# Sequence replacements in an antibody Fv designed against a DUF4222 domain-containing protein

The target is a DUF4222 domain-containing protein from Enterobacteriaceae.

Target sequence: MKKHSEDILDGYVIETQFRGEKSHPVCIHRVKFTNGKFALIRSVANGCFIPGTVLRREKPGWLMNNANINLLPFEYISEIESERRFQED

Starting Fv, with heavy and light chains each numbered sequentially: VH: QVQLQQSGPRLVRPSQTLSLTCAISGDSITSRYIDWSWIRQSPSRGLEWLGRTLYSSQWFNDYAVSVKSRITVNPDTSRNQFTLQLNSVTPEDTALYYCARVTRRLSGIITGIFDYWGQGTLVTVSS VL: QSALTQPASVSGSPGQSITISCTGTSSDVGRLLGINWYQQHPDKAPKVLLYEVSKRPSGVSSRFSGSKSGNTASLTISGLQAEDQADYHCSSFSLNTGFVFGGGTKLTVL

Computed backbone of the complex, before any changes:
């Protein structure tokens, strides 16, 4: 029976980019997870995540700085796809 | 070659502000995947991370809870340096202070690595 | 207070192997995937020895190796040499704000 490394999911914010139109600013975060997958996670501009921030999966939600946080929808993607999409306008 | 050169006073009176400067050569303070940190070391507490500044599309600062109410770390892009200001010091702030570069560039960059350090500045807080 | 616990000291004779432990909690330092080790000689700044538990930077001897089991990371030094006498620090990230260091371990080579 496999022990728990895949049962424990942390996401590390690798880099952050302010993006979006001037009237609808957003932050885009490239996040690496301990299961080897990546994501692009968005937030409103005044809530940008600091690179190095940890997002911990604690079902049914997420923790950041030991507090519950609601994340906008995202998909798990590959490293290469995360880099490609992070660089898109 | 990355080098970090520290400067600032070694003696500070209680209740005053401790100010140190870290000048960077061989790298840019706005480099991608890089944080710029202050750490201190004392016999009673060992190594203690104090705070960082970093640029990722905008400037971020992040401070240890133990000093958050008293600390400011400021980047200066024109001089390629960053400063530590620690207000309202007490003798418990006596320590060897380091600046350091933290890189997240290496494969598996989950937590970052302190790969270049300044020479250290022993700061004594005493009447 | 440190979220990472290290023994205060260890000792060994030249040619022996020794192990230094670094124990955290799953909630604070989490999964220990980011445990790094630093070597610090007297009057010098720390130097990266290992990162991400077991990875060695260029220029670090293969006598230094790392592992983890549960919430404990281990640094093993094989073939002890006099120049290995130093302080050794582990580090990780706290879920709250970032970097934490262990209390440090003084290695004495007898």
């Amino acid at each position: 029976m496999k022990k728990h490394s895949e049962d424990i999911l942390d996401g590390y914010v690798i880099e952050t980019q302010f993006r979006g139109e001037k009237s609808h600013p957003v932050c885009i975060h490239r996040v690496k997870f301990t299961n080897g997958k990546f994501a692009l996670i968005r937030s409103v501009a005044n809530g940008c995540f600091i690179p190095g921030t940890v997002l911990r999966r604690e079902k049914p939600g997420w923790l950041m700085n030991n507090a519950n946080i609601n994340l906008l929808p995202f998909e798990y993607i590959s490293e290469i796809e995360s880099e490609r999409r992070f660089q898109e306008d | 070659q990355v080098q970090l050169q520290q400067s600032g006073p070694r003696l500070v009176r209680p209740s005053q502000t401790l100010s140190l400067t870290c000048a960077i050569s061989g790298d840019s303070i706005t480099s991608r995947y890089i944080d710029w940190s202050w750490i201190r070391q004392s016999p009673s507490r060992g190594l203690e991370w104090l705070g960082r500044t970093l640029y990722s599309s905008q400037w971020f600062n992040d401070y240890a809870v133990s000093v958050k109410s008293r600390i400011t770390v400021n980047p200066d892009t024109s001089r390629n340096q960053f400063t530590l200001q620690l207000n309202s010091v007490t003798p418990e702030d006596t320590a060897l202070y380091y600046c350091a570069r933290v890189t997240r560039r290496l494969s598996g960059i989950i937590t970052g690595i302190f790969d270049y350090w300044g020479q250290g500045t022993l700061v004594t807080v005493s009447s | 207070q440190s979220a990472l616990t290290q023994p205060a000291s260890v000792s060994g004779s030249p040619g022996q192997s020794i192990t230094i432990s670094c124990t955290g909690t799953s909630s604070d330092v989490g999964r220990l995937l980011g445990i790094n080790w630093y070597q610090q000689h007297p009057d010098k700044a720390p130097k990266v020895l290992l990162y991400e538990v077991s990875k060695r930077p260029s220029g670090v001897s293969s006598r230094f190796s790392g592992s983890k089991s549960g919430n404990t990371a281990s640094l093993t030094i094989s073939g002890l040499q006099a120049e290995d006498q130093a302080d050794y620090h582990c580090s990780s990230f706290s879920l709250n704000t970032g970097f934490v260091f262990g209390g440090g371990t003084k290695l004495t080579v007898l």

All structures and binding changes described here are computational predictions, not experimental observations.

Trial 1. The heavy S57A + light L33G replacements are predicted to compromise affinity for the target. Heavy Ser57 lies against target Gln17 and Phe18 and hydrogen-bonds to the Phe18 backbone, whereas alanine, lacking a hydroxyl, keeps only the Gln17 contact. Light Gly33 gives up a marginal contact with target Thr34, and light Arg31 stops packing against target Arg56. Either replacement could be responsible, and the starting design remains the current lead.

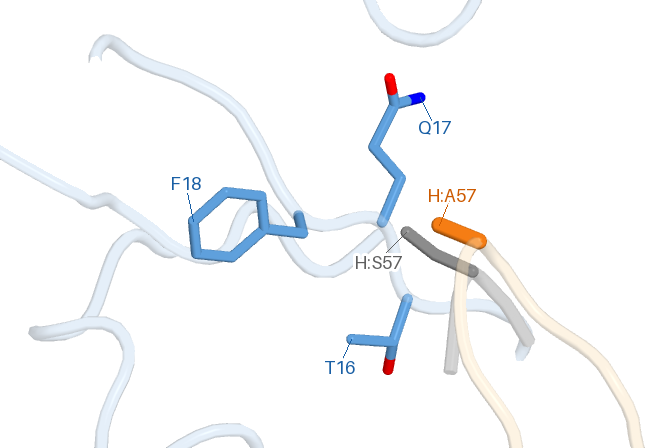
Heavy S57A, with the old side chain in gray, the new one in orange, and target Thr16, Gln17 and Phe18 in blue. These views use one predicted model apiece and draw its polar contacts as dashes; the text goes by what most predictions agree on, which may be fewer bonds.

Trial 2. Assuming the binder acquires heavy R32E + S57G, the complex is expected to be far less stable. In the current lead, heavy Arg32 forms a salt bridge with target Glu15. The variant cannot be placed reliably on the target, so any explanation is inferred: glutamate may repel Glu15, while glycine removes the serine hydroxyl and may loosen CDR-H2.

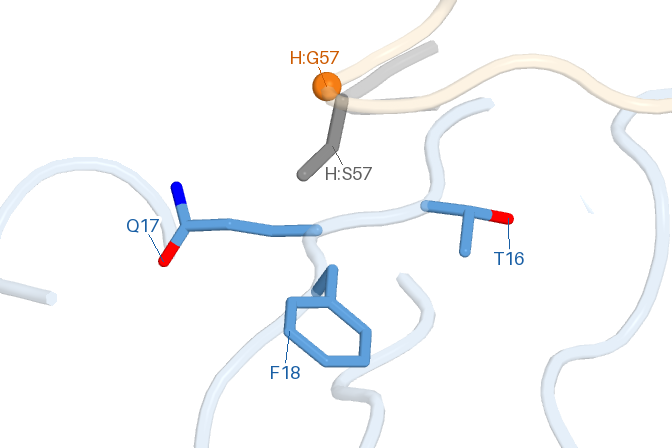
Heavy S57G beside target Thr16, Gln17 and Phe18.

Trial 3. Relative to the current lead, heavy S57L + T111E is predicted to be strongly detrimental to binding. Again, no dependable bound structure emerges. Leucine cannot reproduce the serine's hydrogen bond, and glutamate puts a charge where heavy Thr111 grazes target Tyr12, but their effects cannot be separated.

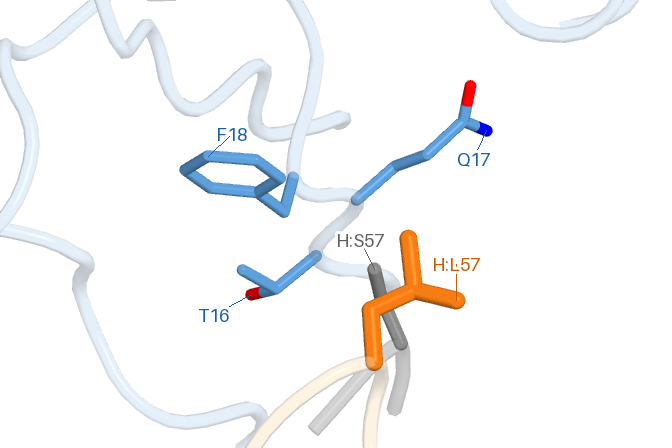
Heavy S57L beside target Thr16, Gln17 and Phe18.

Trial 4. With heavy I113V + light N96S, the binder is predicted to bind more tightly. Neither isoleucine nor valine at heavy 113 makes a persistent target contact. Light Asn96 both touches and hydrogen-bonds to target Asn66, and the smaller serine keeps the contact without the bond. These contacts do not explain the gain or assign it to one replacement. Both are carried forward in the current lead.

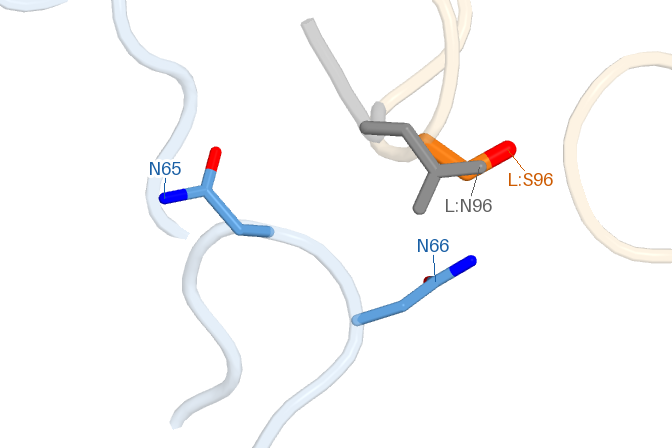
Light N96S beside target Asn65 and Asn66.

Trial 5. The heavy S57H replacement leaves predicted affinity about the same. Histidine stays against target Gln17 but loses the hydrogen bond to the Phe18 backbone, suggesting that this bond is dispensable. Elsewhere, light Leu32 takes over from heavy Thr111 against target Tyr12, and some packing against target Glu15 and Arg56 is lost. The current lead keeps serine.

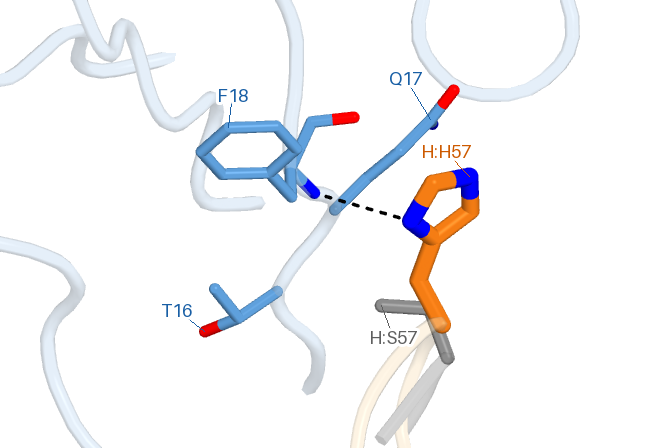
Heavy S57H beside target Thr16, Gln17 and Phe18.

Trial 6. If the binder acquires heavy S57A + light D28I, the modelled complex becomes far less stable. Alanine again retains target Gln17 without the backbone bond. Light Asp28 forms a salt bridge with target Arg56, which the uncharged isoleucine only skims. Nearby, light Arg31 stops packing against target Ile8 and Arg56, while light Val29 and Leu32 meet target Val54 and Ile8, respectively. This reshuffling of CDR-L1 may contribute, although neither replacement is tested alone.

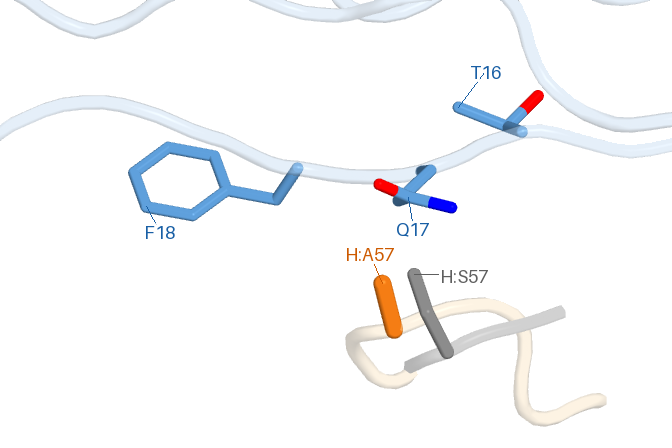
Heavy S57A beside target Thr16, Gln17 and Phe18.

Trial 7. Light F93I is predicted to benefit binding relative to the current lead. In CDR-L3, phenylalanine rests on target Val54, whereas isoleucine rests on target Tyr12. The smaller, branched hydrocarbon may fit better beside the tyrosine ring. The gain comes despite the loss of heavy Thr111 packing against Tyr12 and of the salt bridge from light Asp28 to target Arg56, so that bridge appears inessential. Light Ile93 joins the current lead.

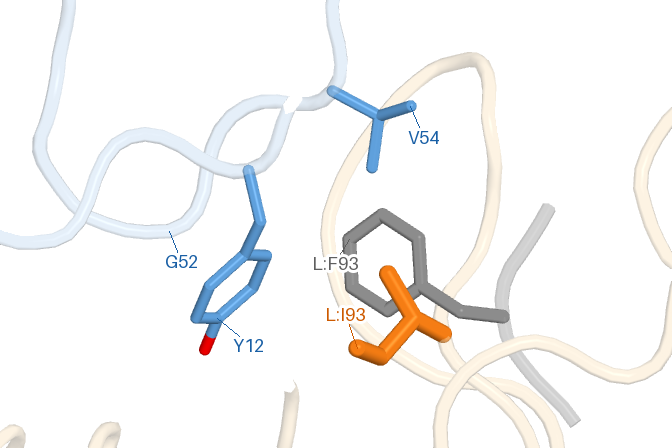
Light F93I beside target Tyr12, Gly52 and Val54.

Trial 8. With heavy S57Q + T111P, the binder is expected to bind less tightly. Glutamine preserves the contact with target Gln17 and the bond to the Phe18 backbone. In CDR-H3, the heavy Thr111 backbone hydrogen-bonds to target Tyr12, but proline offers only packing. Heavy Phe60 also parts from target Cys48. Proline's rigidity and missing amide hydrogen are plausible causes, though the pair leaves this unresolved.

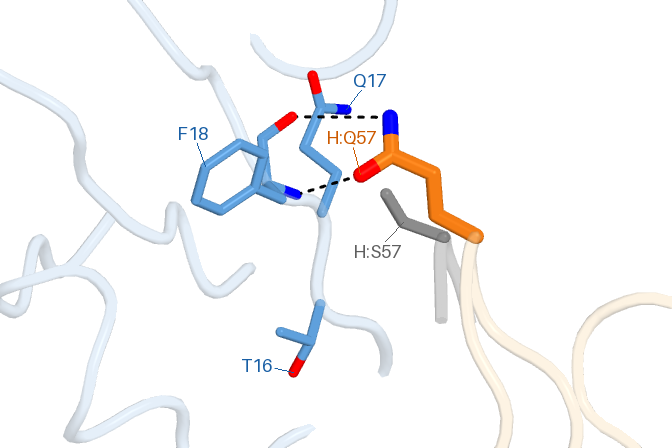
Heavy S57Q beside target Thr16, Gln17 and Phe18.

Trial 9. The heavy L54M replacement is computed to spare affinity. Leucine in CDR-H2 sits against target Pro51, and the longer methionine also reaches Ile50. Meanwhile, heavy Arg52 loses its hydrogen bond to the Pro51 backbone. The two changes may offset each other, and the current lead retains leucine.

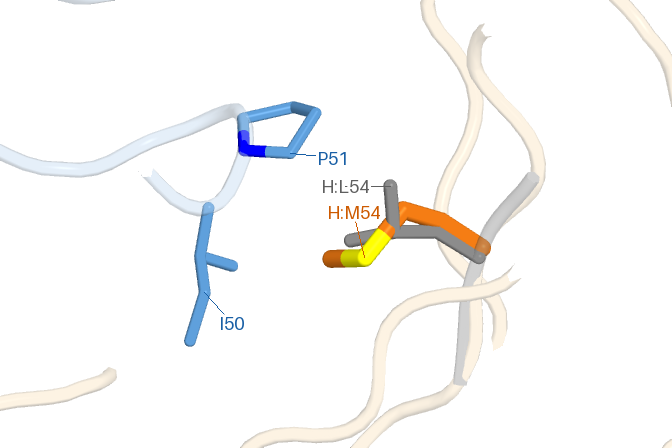
Heavy L54M beside target Ile50 and Pro51.

Trial 10. Assuming the binder acquires light R31Y, the complex is predicted to be less stable. Light Arg31 forms a salt bridge with target Asp10 and lies along target Ile8 and Arg56. Tyrosine makes no lasting target contact. Light Leu33 also leaves Asp10, and heavy Tyr33 loses its hydrogen bond to target Glu15. Arginine's interactions seem to outweigh its closeness to the positive charges of target Lys3 and Arg56.

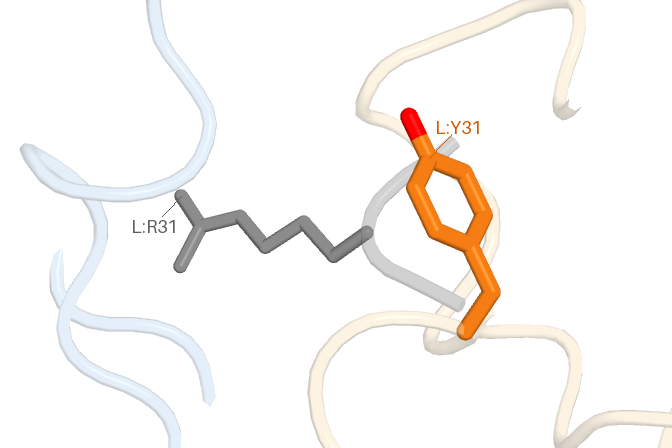
Light R31Y, with the old binder superposed on the new pose and no target residue near enough to draw.

Trial 11. Light R31Y + I93L is expected to be detrimental to binding relative to the current lead. Tyrosine again fails to engage the target, and the bond from heavy Tyr33 to target Glu15 again disappears. Light Leu93 reaches target Val54 as well as Tyr12, and light Leu32 meets target Asp10. Since R31Y alone gives a similar outcome, the added packing apparently cannot make up for the missing arginine.

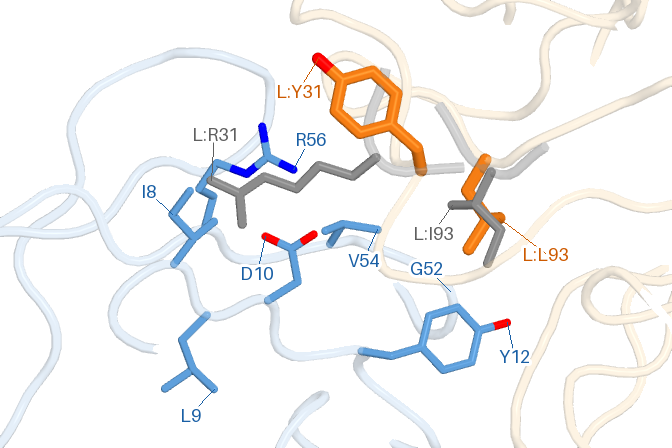
Light R31Y + I93L with target Ile8, Leu9, Asp10, Tyr12, Gly52, Val54 and Arg56.

Trial 12. With heavy R52P, predicted binding is far weaker. Heavy Arg52 hydrogen-bonds to the backbone of target Pro51, and the variant has no trustworthy placement for comparison. That bond disappears without net cost in trial 9, so distortion of the CDR-H2 backbone by proline is a likelier explanation than loss of the bond alone.

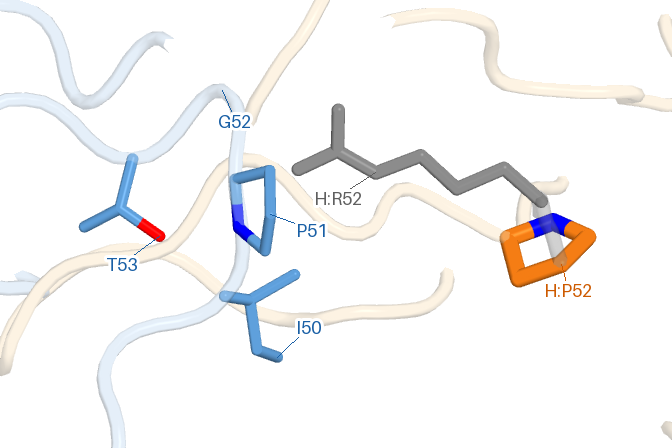
Heavy R52P, superposed on the earlier design's pose, with target Ile50, Pro51, Gly52 and Thr53.

Trial 13. The heavy I109L replacement has little effect on computed affinity. This CDR-H3 isoleucine only brushes target Lys32, and leucine makes similarly faint contact with Lys32 and Thr34. The position seems too loosely engaged to discriminate between the isomers, and the current lead is unchanged.

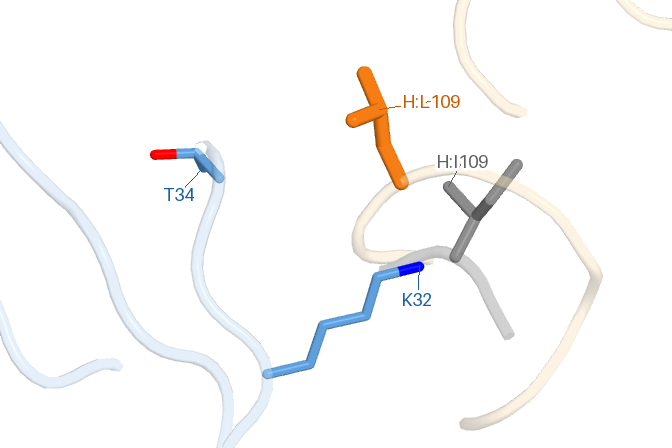
Heavy I109L beside target Lys32 and Thr34.

Trial 14. Should the binder acquire light I93T, the complex is expected to be much less stable. Threonine scarcely reaches target Tyr12, against which isoleucine packs, and heavy Arg104 loses its own contact with that residue. Threonine is branched like isoleucine but smaller and polar, suggesting that this site needs sufficient nonpolar bulk.

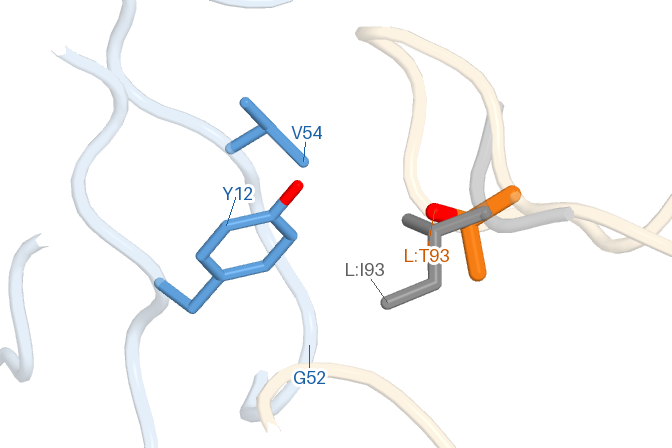
Light I93T beside target Tyr12, Gly52 and Val54.

Trial 15. Compared with the current lead, heavy Y33Q + I110L is predicted to impair binding. In CDR-H1, glutamine keeps the tyrosine's packing against target Ile14 and Glu15 but not its hydrogen bonds to Glu15 and Arg30. Heavy Leu110 preserves contact with target Tyr12 and Lys32, and its neighbours add interactions with both, while heavy Arg104 leaves target Pro51. The lost hydrogen bonds may account for the decline, but I110L cannot be excluded.

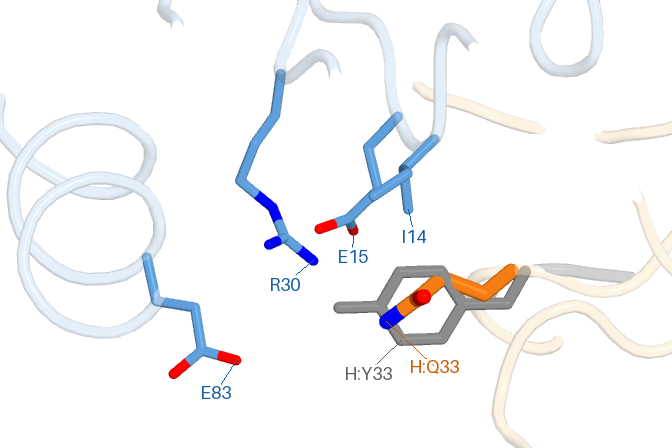
Heavy Y33Q beside target Ile14, Glu15, Arg30 and Glu83.

Trial 16. With heavy L54I, the binder is modelled to bind about as tightly. Isoleucine maintains the contact with target Pro51, heavy Ile110 gains one with target Thr34, and heavy Arg52 again loses its bond to the target backbone. Together with trial 9, this suggests tolerance for similarly sized nonpolar residues. The replacement is not carried forward.

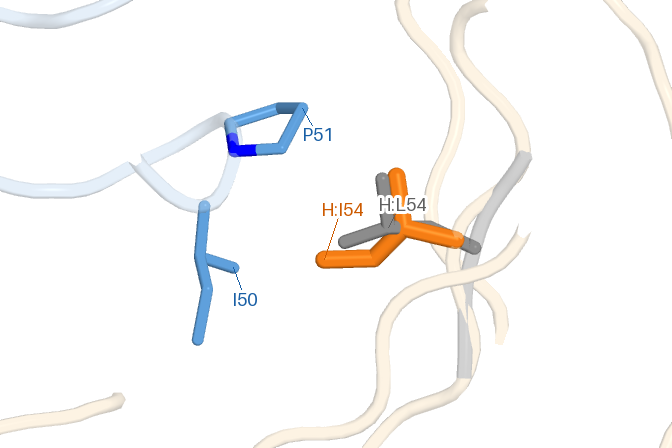
Heavy L54I beside target Ile50 and Pro51.

Trial 17. The heavy F60I + light D28Q replacements severely compromise predicted affinity. Heavy Phe60 spans target Thr16, Cys48, Ile50 and Pro51, whereas isoleucine keeps Ile50 and picks up Phe18. Heavy Tyr33 and Arg104 also lose packing against target Ile14 and Pro51, respectively. Light residue 28 only grazes target Asn66 before and after. Removal of the broad ring from a largely nonpolar patch is the more plausible cause, although it is not isolated.

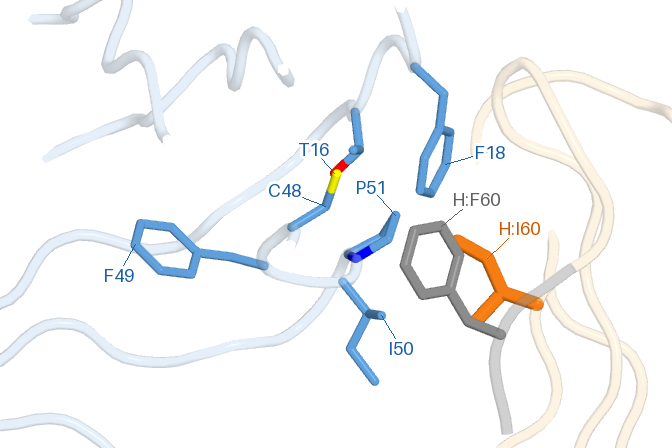
Heavy F60I with target Thr16, Phe18, Cys48, Phe49, Ile50 and Pro51.

The best design overall is that of trial 7, carrying heavy I113V + light F93I + light N96S. It is predicted to bind far better than the starting Fv, with moderate confidence in the modelled interface.

Final sequence: VH: QVQLQQSGPRLVRPSQTLSLTCAISGDSITSRYIDWSWIRQSPSRGLEWLGRTLYSSQWFNDYAVSVKSRITVNPDTSRNQFTLQLNSVTPEDTALYYCARVTRRLSGIITGVFDYWGQGTLVTVSS VL: QSALTQPASVSGSPGQSITISCTGTSSDVGRLLGINWYQQHPDKAPKVLLYEVSKRPSGVSSRFSGSKSGNTASLTISGLQAEDQADYHCSSISLSTGFVFGGGTKLTVL

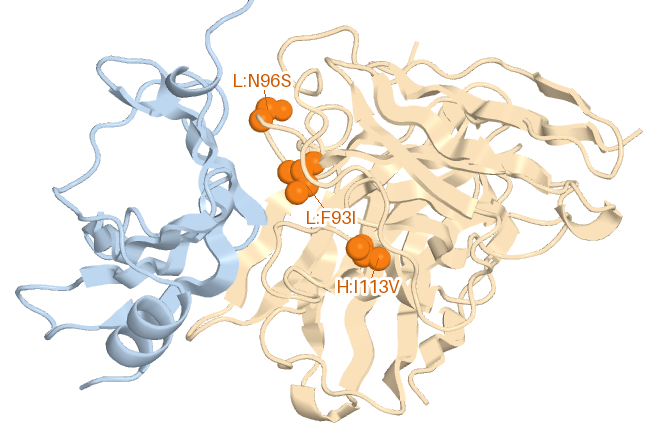
The final complex, with the target in pale blue, the binder in pale orange and side chains that differ from the start as orange spheres.

For this target, the predictions favor a medium-sized aliphatic residue, isoleucine, at light 93 against target Tyr12, and arginine at light 31 opposite target Asp10. With less certainty, because the evidence comes from paired replacements, they favor an aromatic ring at heavy 60 over the patch around target Ile50 and Pro51, and heavy Arg32 and Tyr33 as charged and hydrogen-bonding partners for target Glu15. Heavy Val113 and light Ser96 are favored as a pair, for no evident structural reason. Heavy 54 and 109 accept similar nonpolar residues, and heavy 57 accepts histidine, without predicted gain. The changes to avoid are threonine at light 93, tyrosine at light 31, proline at heavy 52 and, more tentatively, proline at heavy 111 or a negative charge facing target Glu15.